Shaping a helical minibinder against an actinomycete acetyltransferase

This site asks a binder to meet two kinds of chemistry at once. Its strands display aromatic and aliphatic side chains, while the neighbouring loops mix prolines with charged and polar groups. A binder has to cover the nonpolar surface without leaving polar atoms buried and unpaired. The target is a predicted acetyltransferase from Actinomycetes, and the binder is a helical protein of 76 residues.

Target sequence: MAGGITLRLADTSMRPVVERLGQLERHYLSQFTGDQPGPDGLFDFPRLSRFFTDADHHAFLIHSDGRLAGFCLVRPFDDGASFIHAFFVVRALRRHGVGLAAATELLRSRRGRWVIAFMEQNAPAARFWRQVATEVVGDTWTEELQRAPDNGHAFTLLHVDVDRFERDPS

Starting binder sequence: MTLEEKVRKIFRKLYKWLLKMLDKYGKTPEEAEAIKKSFEKLFRENLKKADPGVSDKTVDNFLKGINNFLKYYIGL

Predicted structure:
Amino acid sequence: MAGGITLRLADTSMRPVVERLGQLERHYLSQFTGDQPGPDGLFDFPRLSRFFTDADHHAFLIHSDGRLAGFCLVRPFDDGASFIHAFFVVRALRRHGVGLAAATELLRSRRGRWVIAFMEQNAPAARFWRQVATEVVGDTWTEELQRAPDNGHAFTLLHVDVDRFERDPS
Amino acid sequence: MTLEEKVRKIFRKLYKWLLKMLDKYGKTPEEAEAIKKSFEKLFRENLKKADPGVSDKTVDNFLKGINNFLKYYIGL
């Protein structure tokens, strides 16, 4: 019996939980980036501290049926859009629709423009985010292909405007 | 070495420097912006040194792509 998906704002006391889940996410992504952990065994997660110090940066813990399932990080992007800086659901729960439910709830929690980024080499993420965007806004999202300056691999910026169907304020 | 390979090599080196400087000295938006401007200047100088024939317009185009990546990857 599925309980619900909840997104719970993580305050400073939950930072160690986000850091530990972040290591799992960084490890998963390393298969595409080639990133390696440092001498202390930790992957770099640049500027993670801002999600616990800056008023416009938010960390959430994702729970499924009351159990910890993952985390996500949201911050500003240019011109007032919201950006999904990180999104991660533990591997054991990926086949139960937890990711889709959490991501659609996140996007619907704030009207306006969202930017989502993913490496095209990460085929599961590329399919997932396009599915999430379509679920929330139909075919109105757009995408922009870029090349990473460190390795030349393709990454995509997905632009999703939640609850902004046909607006013509002439 | 191709121009793109020179750009990647220079970016990788300067990106490590950028992260260290932001961690130590980039606590405010104003400080972070100053460090970003220094990164852009160093990138231009290093690329022109590695490829003296490169135009400022071509360097600006690479910096545009780099700046998009920095916004996406580290919120800069």

No binding was measured, and every structure and outcome here is a computed prediction.

In the starting model, binder helix 1 lays R8, F11 and R12 against the target loop spanning P149 to N151, and L19 against target P46. On binder helix 3, I66 and F69 meet target P149, K71 and Y72 lie on the strands, and I74 reaches target P46 and R47. Each mutant is made from the best binder so far, called the working design, and compared with it. Replacements are always in the binder, and target residues are identified as such.

The binder carrying L19D is predicted to bind far less well than the working design. L19 rests on target P46, whereas the aspartate mutant cannot be placed reliably on the target. A short, charged side chain is probably a poor partner for the nonpolar ring of proline.

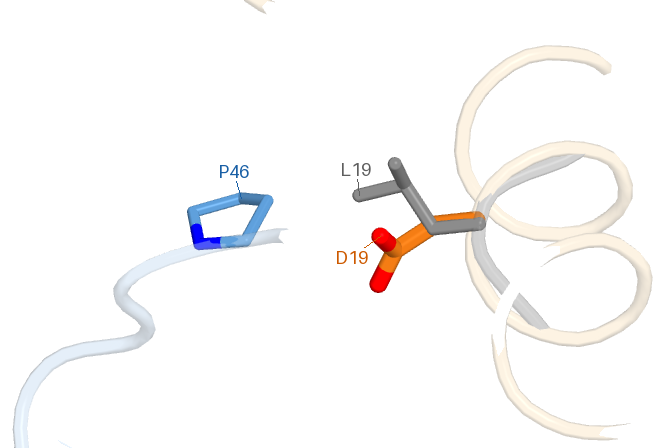
L19D near target P46, laid onto the earlier design's pose, with the old side chain gray, the new one orange and target residues blue. Each close-up shows one of several predicted models, with close polar atoms joined by dashes; the discussion ignores those that don't recur across predictions.

The model suggests that F69Y hinders recognition of the target. On helix 3, F69 lies against target A148, P149 and F155, and tyrosine keeps the first two but loses F155. In these surroundings, the added hydroxyl may shift the ring away from its aromatic partner.

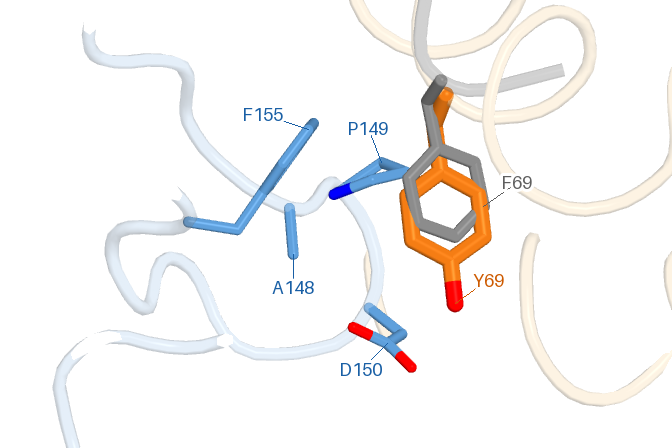
F69Y with target A148, P149, D150 and F155.

On this prediction, F69V would make binding weaker. Valine gives up target A148 and P149 and only grazes F155. It is nonpolar, but apparently too short to span loop and strand as the ring does.

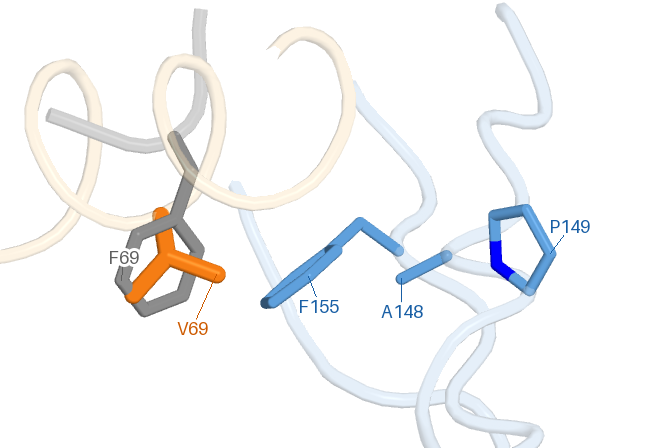
F69V with target A148, P149 and F155.

With F11E, predicted binding weakens sharply. The ring of F11 on helix 1 covers target P149 and D150, and the mutant has no dependable binding position. Glutamate removes nonpolar cover from the proline and would bring a negative charge close to the aspartate, and both effects could contribute.

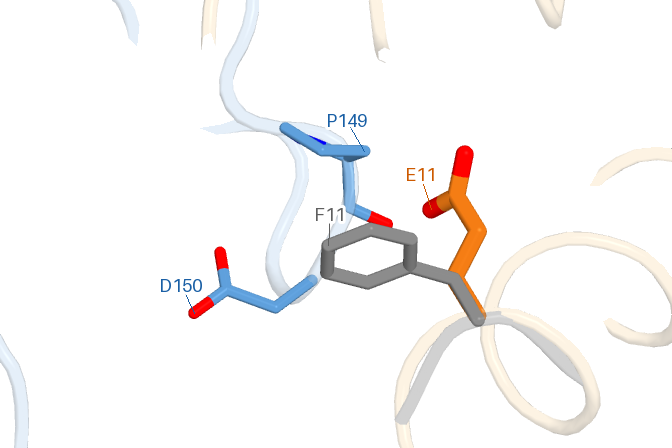
F11E laid onto the earlier design's pose, beside target P149 and D150.

I74L likely gives a poorer binder than the working design. At the end of helix 3, I74 sits against target P46 and R47, with a backbone hydrogen bond to R47. Leucine loses that bond and only brushes target P46, R47 and H85. Since the two side chains are isomers, the difference probably lies in where they branch.

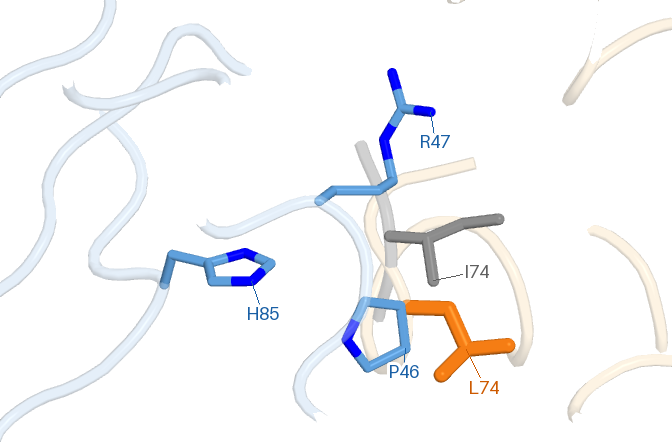
I74L with target P46, R47 and H85.

The mutant carrying N68D+F69Y+I74L falls far behind the working design in predicted binding. Beforehand, N68 lightly touches target Q146, while F69 and I74 cover the two target prolines; afterwards the model finds no convincing complex. Two of these replacements are already unfavourable alone, so the effect of the new aspartate cannot be separated out.

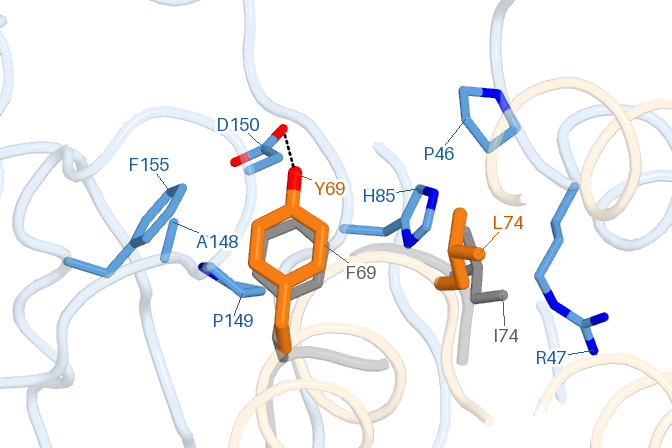
F69Y and I74L with target P46, R47, H85, A148, P149, D150 and F155.

The model indicates that F11W impairs recognition. Tryptophan meets target P149 and D150 just as phenylalanine does, so the contacts do not explain the loss. The larger ring may simply fit less comfortably.

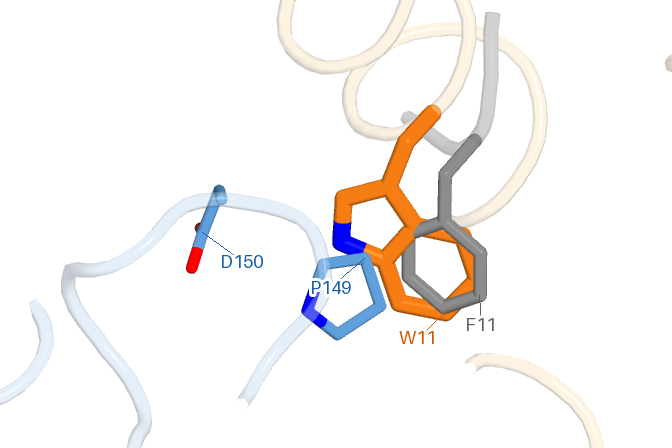
F11W with target P149 and D150.

Y73H would, on this prediction, weaken binding. On helix 3, Y73 makes only glancing contact with target R26, T33, R75 and H85, while histidine settles against target F155. The reason for the loss is unclear, but a closer contact evidently need not be a helpful one.

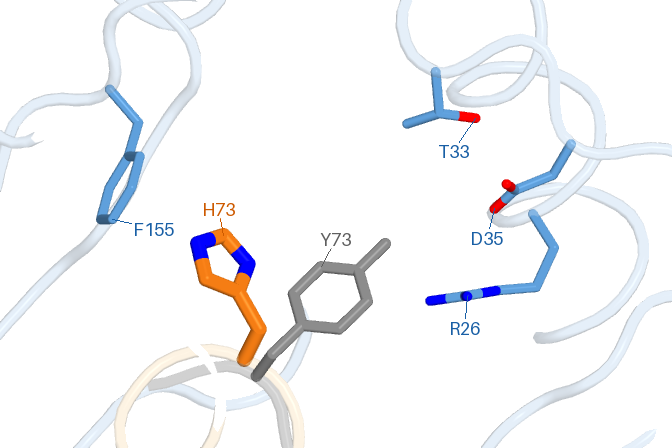
Y73H with target R26, T33, D35 and F155.

With I74Q, modelled binding drops steeply. Where isoleucine holds target P46 and R47, glutamine leaves the binder's placement uncertain. Together with the leucine mutant, this suggests that the position needs both nonpolar character and a particular shape.

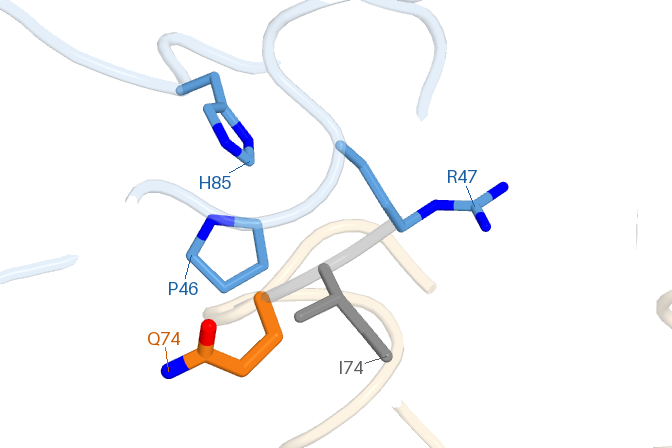
I74Q laid onto the earlier design's pose, beside target P46, R47 and H85.

G75S likely makes a much poorer binder. G75, in the loop after helix 3, only skims target R47, R50 and R75, yet the serine mutant has no trustworthy docked position. Such light contacts hardly account for this. Glycine may allow a backbone turn or a close approach that serine cannot.

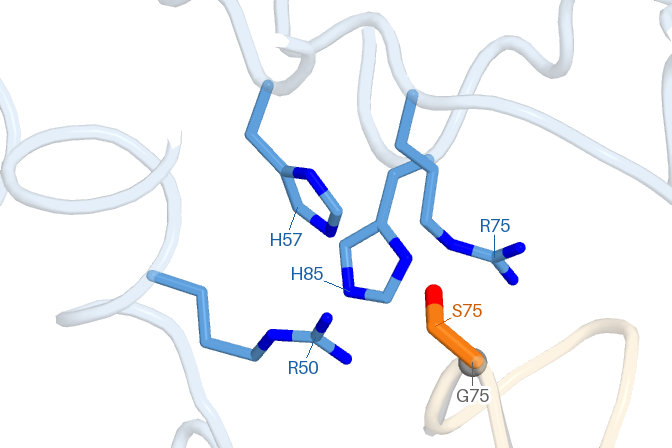
G75S laid onto the earlier design's pose, beside target R50, H57, R75 and H85.

The binder carrying F11Y+L19M+Y73A is expected to underperform the working design. Y11 still covers target P149 and D150, and M19 still meets target P46, while A73 loses the tyrosine's faint contacts. Any of the three could be responsible.

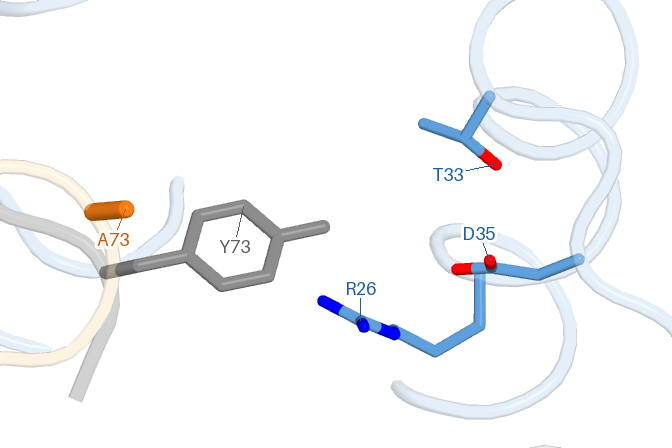
Y73A with target R26, T33 and D35.

The model suggests that A32V+S38K+Y73Q leaves recognition about the same. On helix 2, position 32 gains a light touch on target R50, and position 38 has no lasting contact either way. Q73 keeps only the marginal contacts with target R75 and H85. These replacements may each be neutral or may offset one another, and the mutant is not kept.

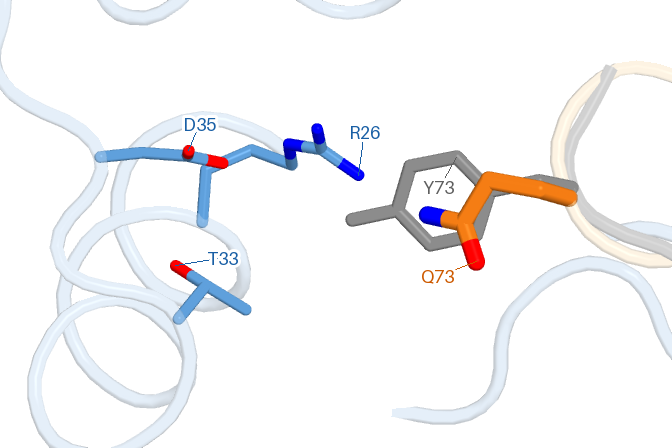
Y73Q with target R26, T33 and D35.

On this prediction, R12M would loosen binding. On helix 1, R12 lies along target D150 and hydrogen bonds to its backbone. Methionine preserves the packing, but its side chain cannot donate that bond, which probably explains the loss. The starting sequence remains the working design.

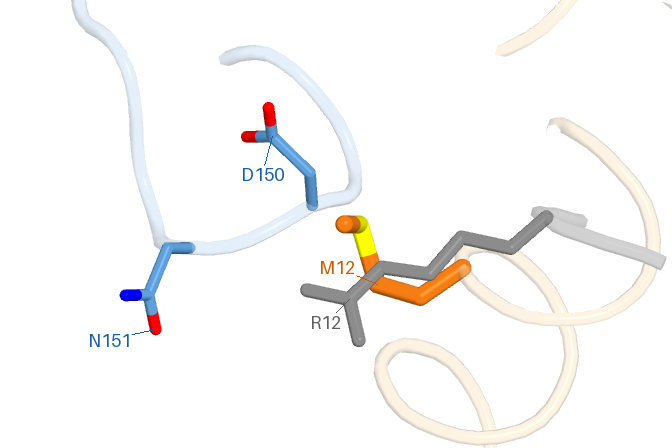
R12M with target D150 and N151.

With Y72V, predicted binding improves greatly. On helix 3, Y72 contacts target F83, A117, F155 and L157. Valine trades target A117 for F77 and retains the rest, along with the backbone hydrogen bond to target R75. A compact nonpolar side chain may let the helix seat better on these strands than a bulky ring with a hydroxyl does. This mutant becomes the working design.

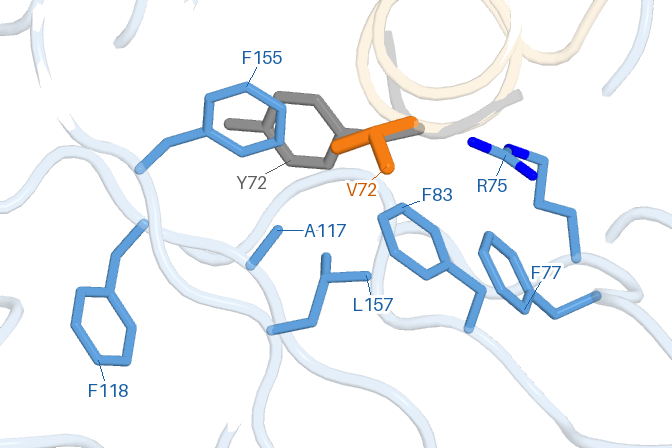
Y72V with target R75, F77, F83, A117, F155 and L157.

F69Y in this new background is likely on par with the working design. Tyrosine now keeps all of phenylalanine's partners, target A148, P149 and F155, whereas earlier it lost F155. The smaller V72 nearby may leave room for it, showing how the cost of a replacement can depend on its neighbours. The working design keeps F69.

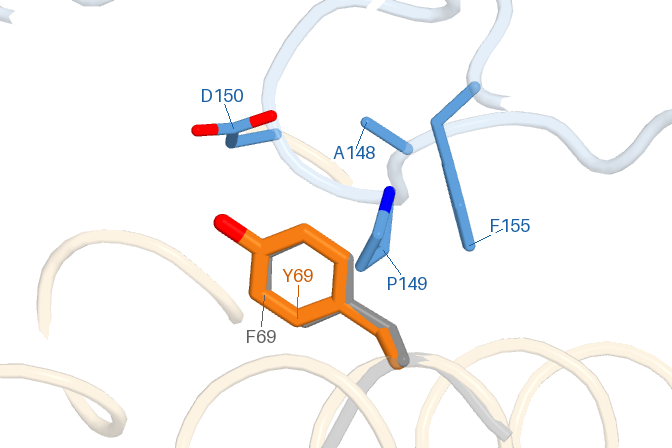
F69Y beside target A148, P149, D150 and F155.

The binder carrying R8H+N68I+F69Y is predicted to outperform the working design. On helix 1, H8 retains arginine's contacts with target D150 and N151 and adds P149. On helix 3, N68 by now rests against target Q146, and isoleucine extends that contact to target F155 and L157, plausibly covering more nonpolar surface. Y69 keeps the same partners as F69. Because F69Y alone is neutral here, the gain probably involves position 8, position 68 or both, but neither is isolated. All three replacements are carried forward.

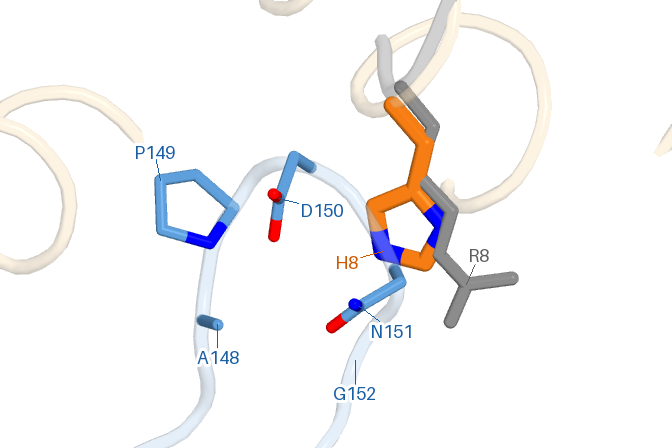
R8H with target A148, P149, D150, N151 and G152.

The model suggests that Y73Q enhances recognition. In the current working design Y73 leans on target F155, while glutamine leaves it and only brushes target R75 and H85. With I68 and Y69 already on target F155, another ring there may crowd the interface. That inference fits the loss seen when H73 met the same residue, and the earlier neutral mutant containing Q73 had different neighbours and two other replacements. Y73Q is kept.

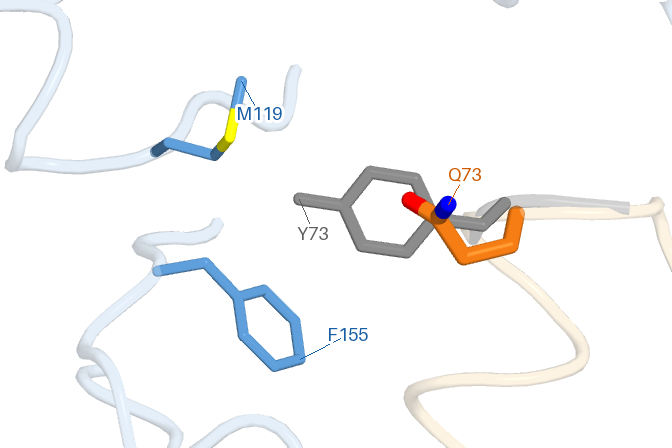
Y73Q with target M119 and F155.

The best design overall carries R8H+N68I+F69Y+Y72V+Y73Q. It is predicted to bind far better than the start, and its interface is modelled with confidence.

Final binder sequence: MTLEEKVHKIFRKLYKWLLKMLDKYGKTPEEAEAIKKSFEKLFRENLKKADPGVSDKTVDNFLKGINIYLKVQIGL

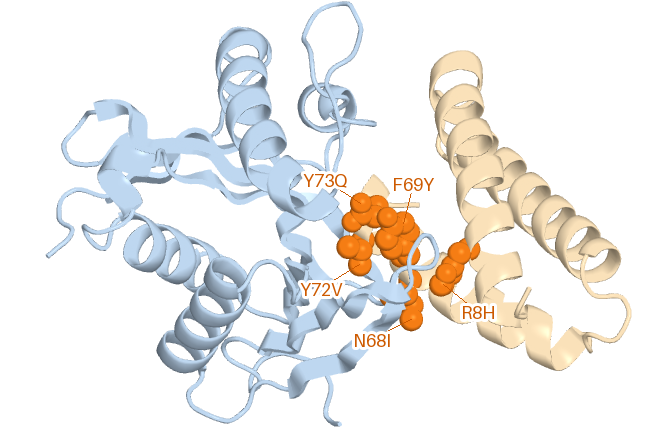
The whole final complex, with the target pale blue, the binder pale orange and the side chains that differ from the start as orange spheres.

The predictions favor a binder that covers both target prolines with well-fitted, largely nonpolar side chains. Around target P149 and D150, that means phenylalanine at binder position 11, an aromatic ring at 69 and an arginine at 12 to bond with the loop backbone, accompanied by H8 and I66. Tyrosine at 69 is tolerated once valine occupies 72. Around target P46 and R47, the preference is for leucine at binder position 19 and isoleucine at 74, followed by glycine at 75.

On the target strands, the clearest predicted gain comes from a small, branched, nonpolar residue at binder position 72. Isoleucine at 68 suits the same surface, although it is supported only as part of a combination. Binder K71, never varied, keeps a salt bridge to target D78, and the backbone at 71 and 72 bonds to target R75. In this setting, position 73 does better as a lightly engaged glutamine than as a tyrosine. The predictions argue against acidic residues at binder positions 11 and 19, tryptophan at 11, methionine at 12, valine at 69, histidine at 73, leucine or glutamine at 74, and serine at 75.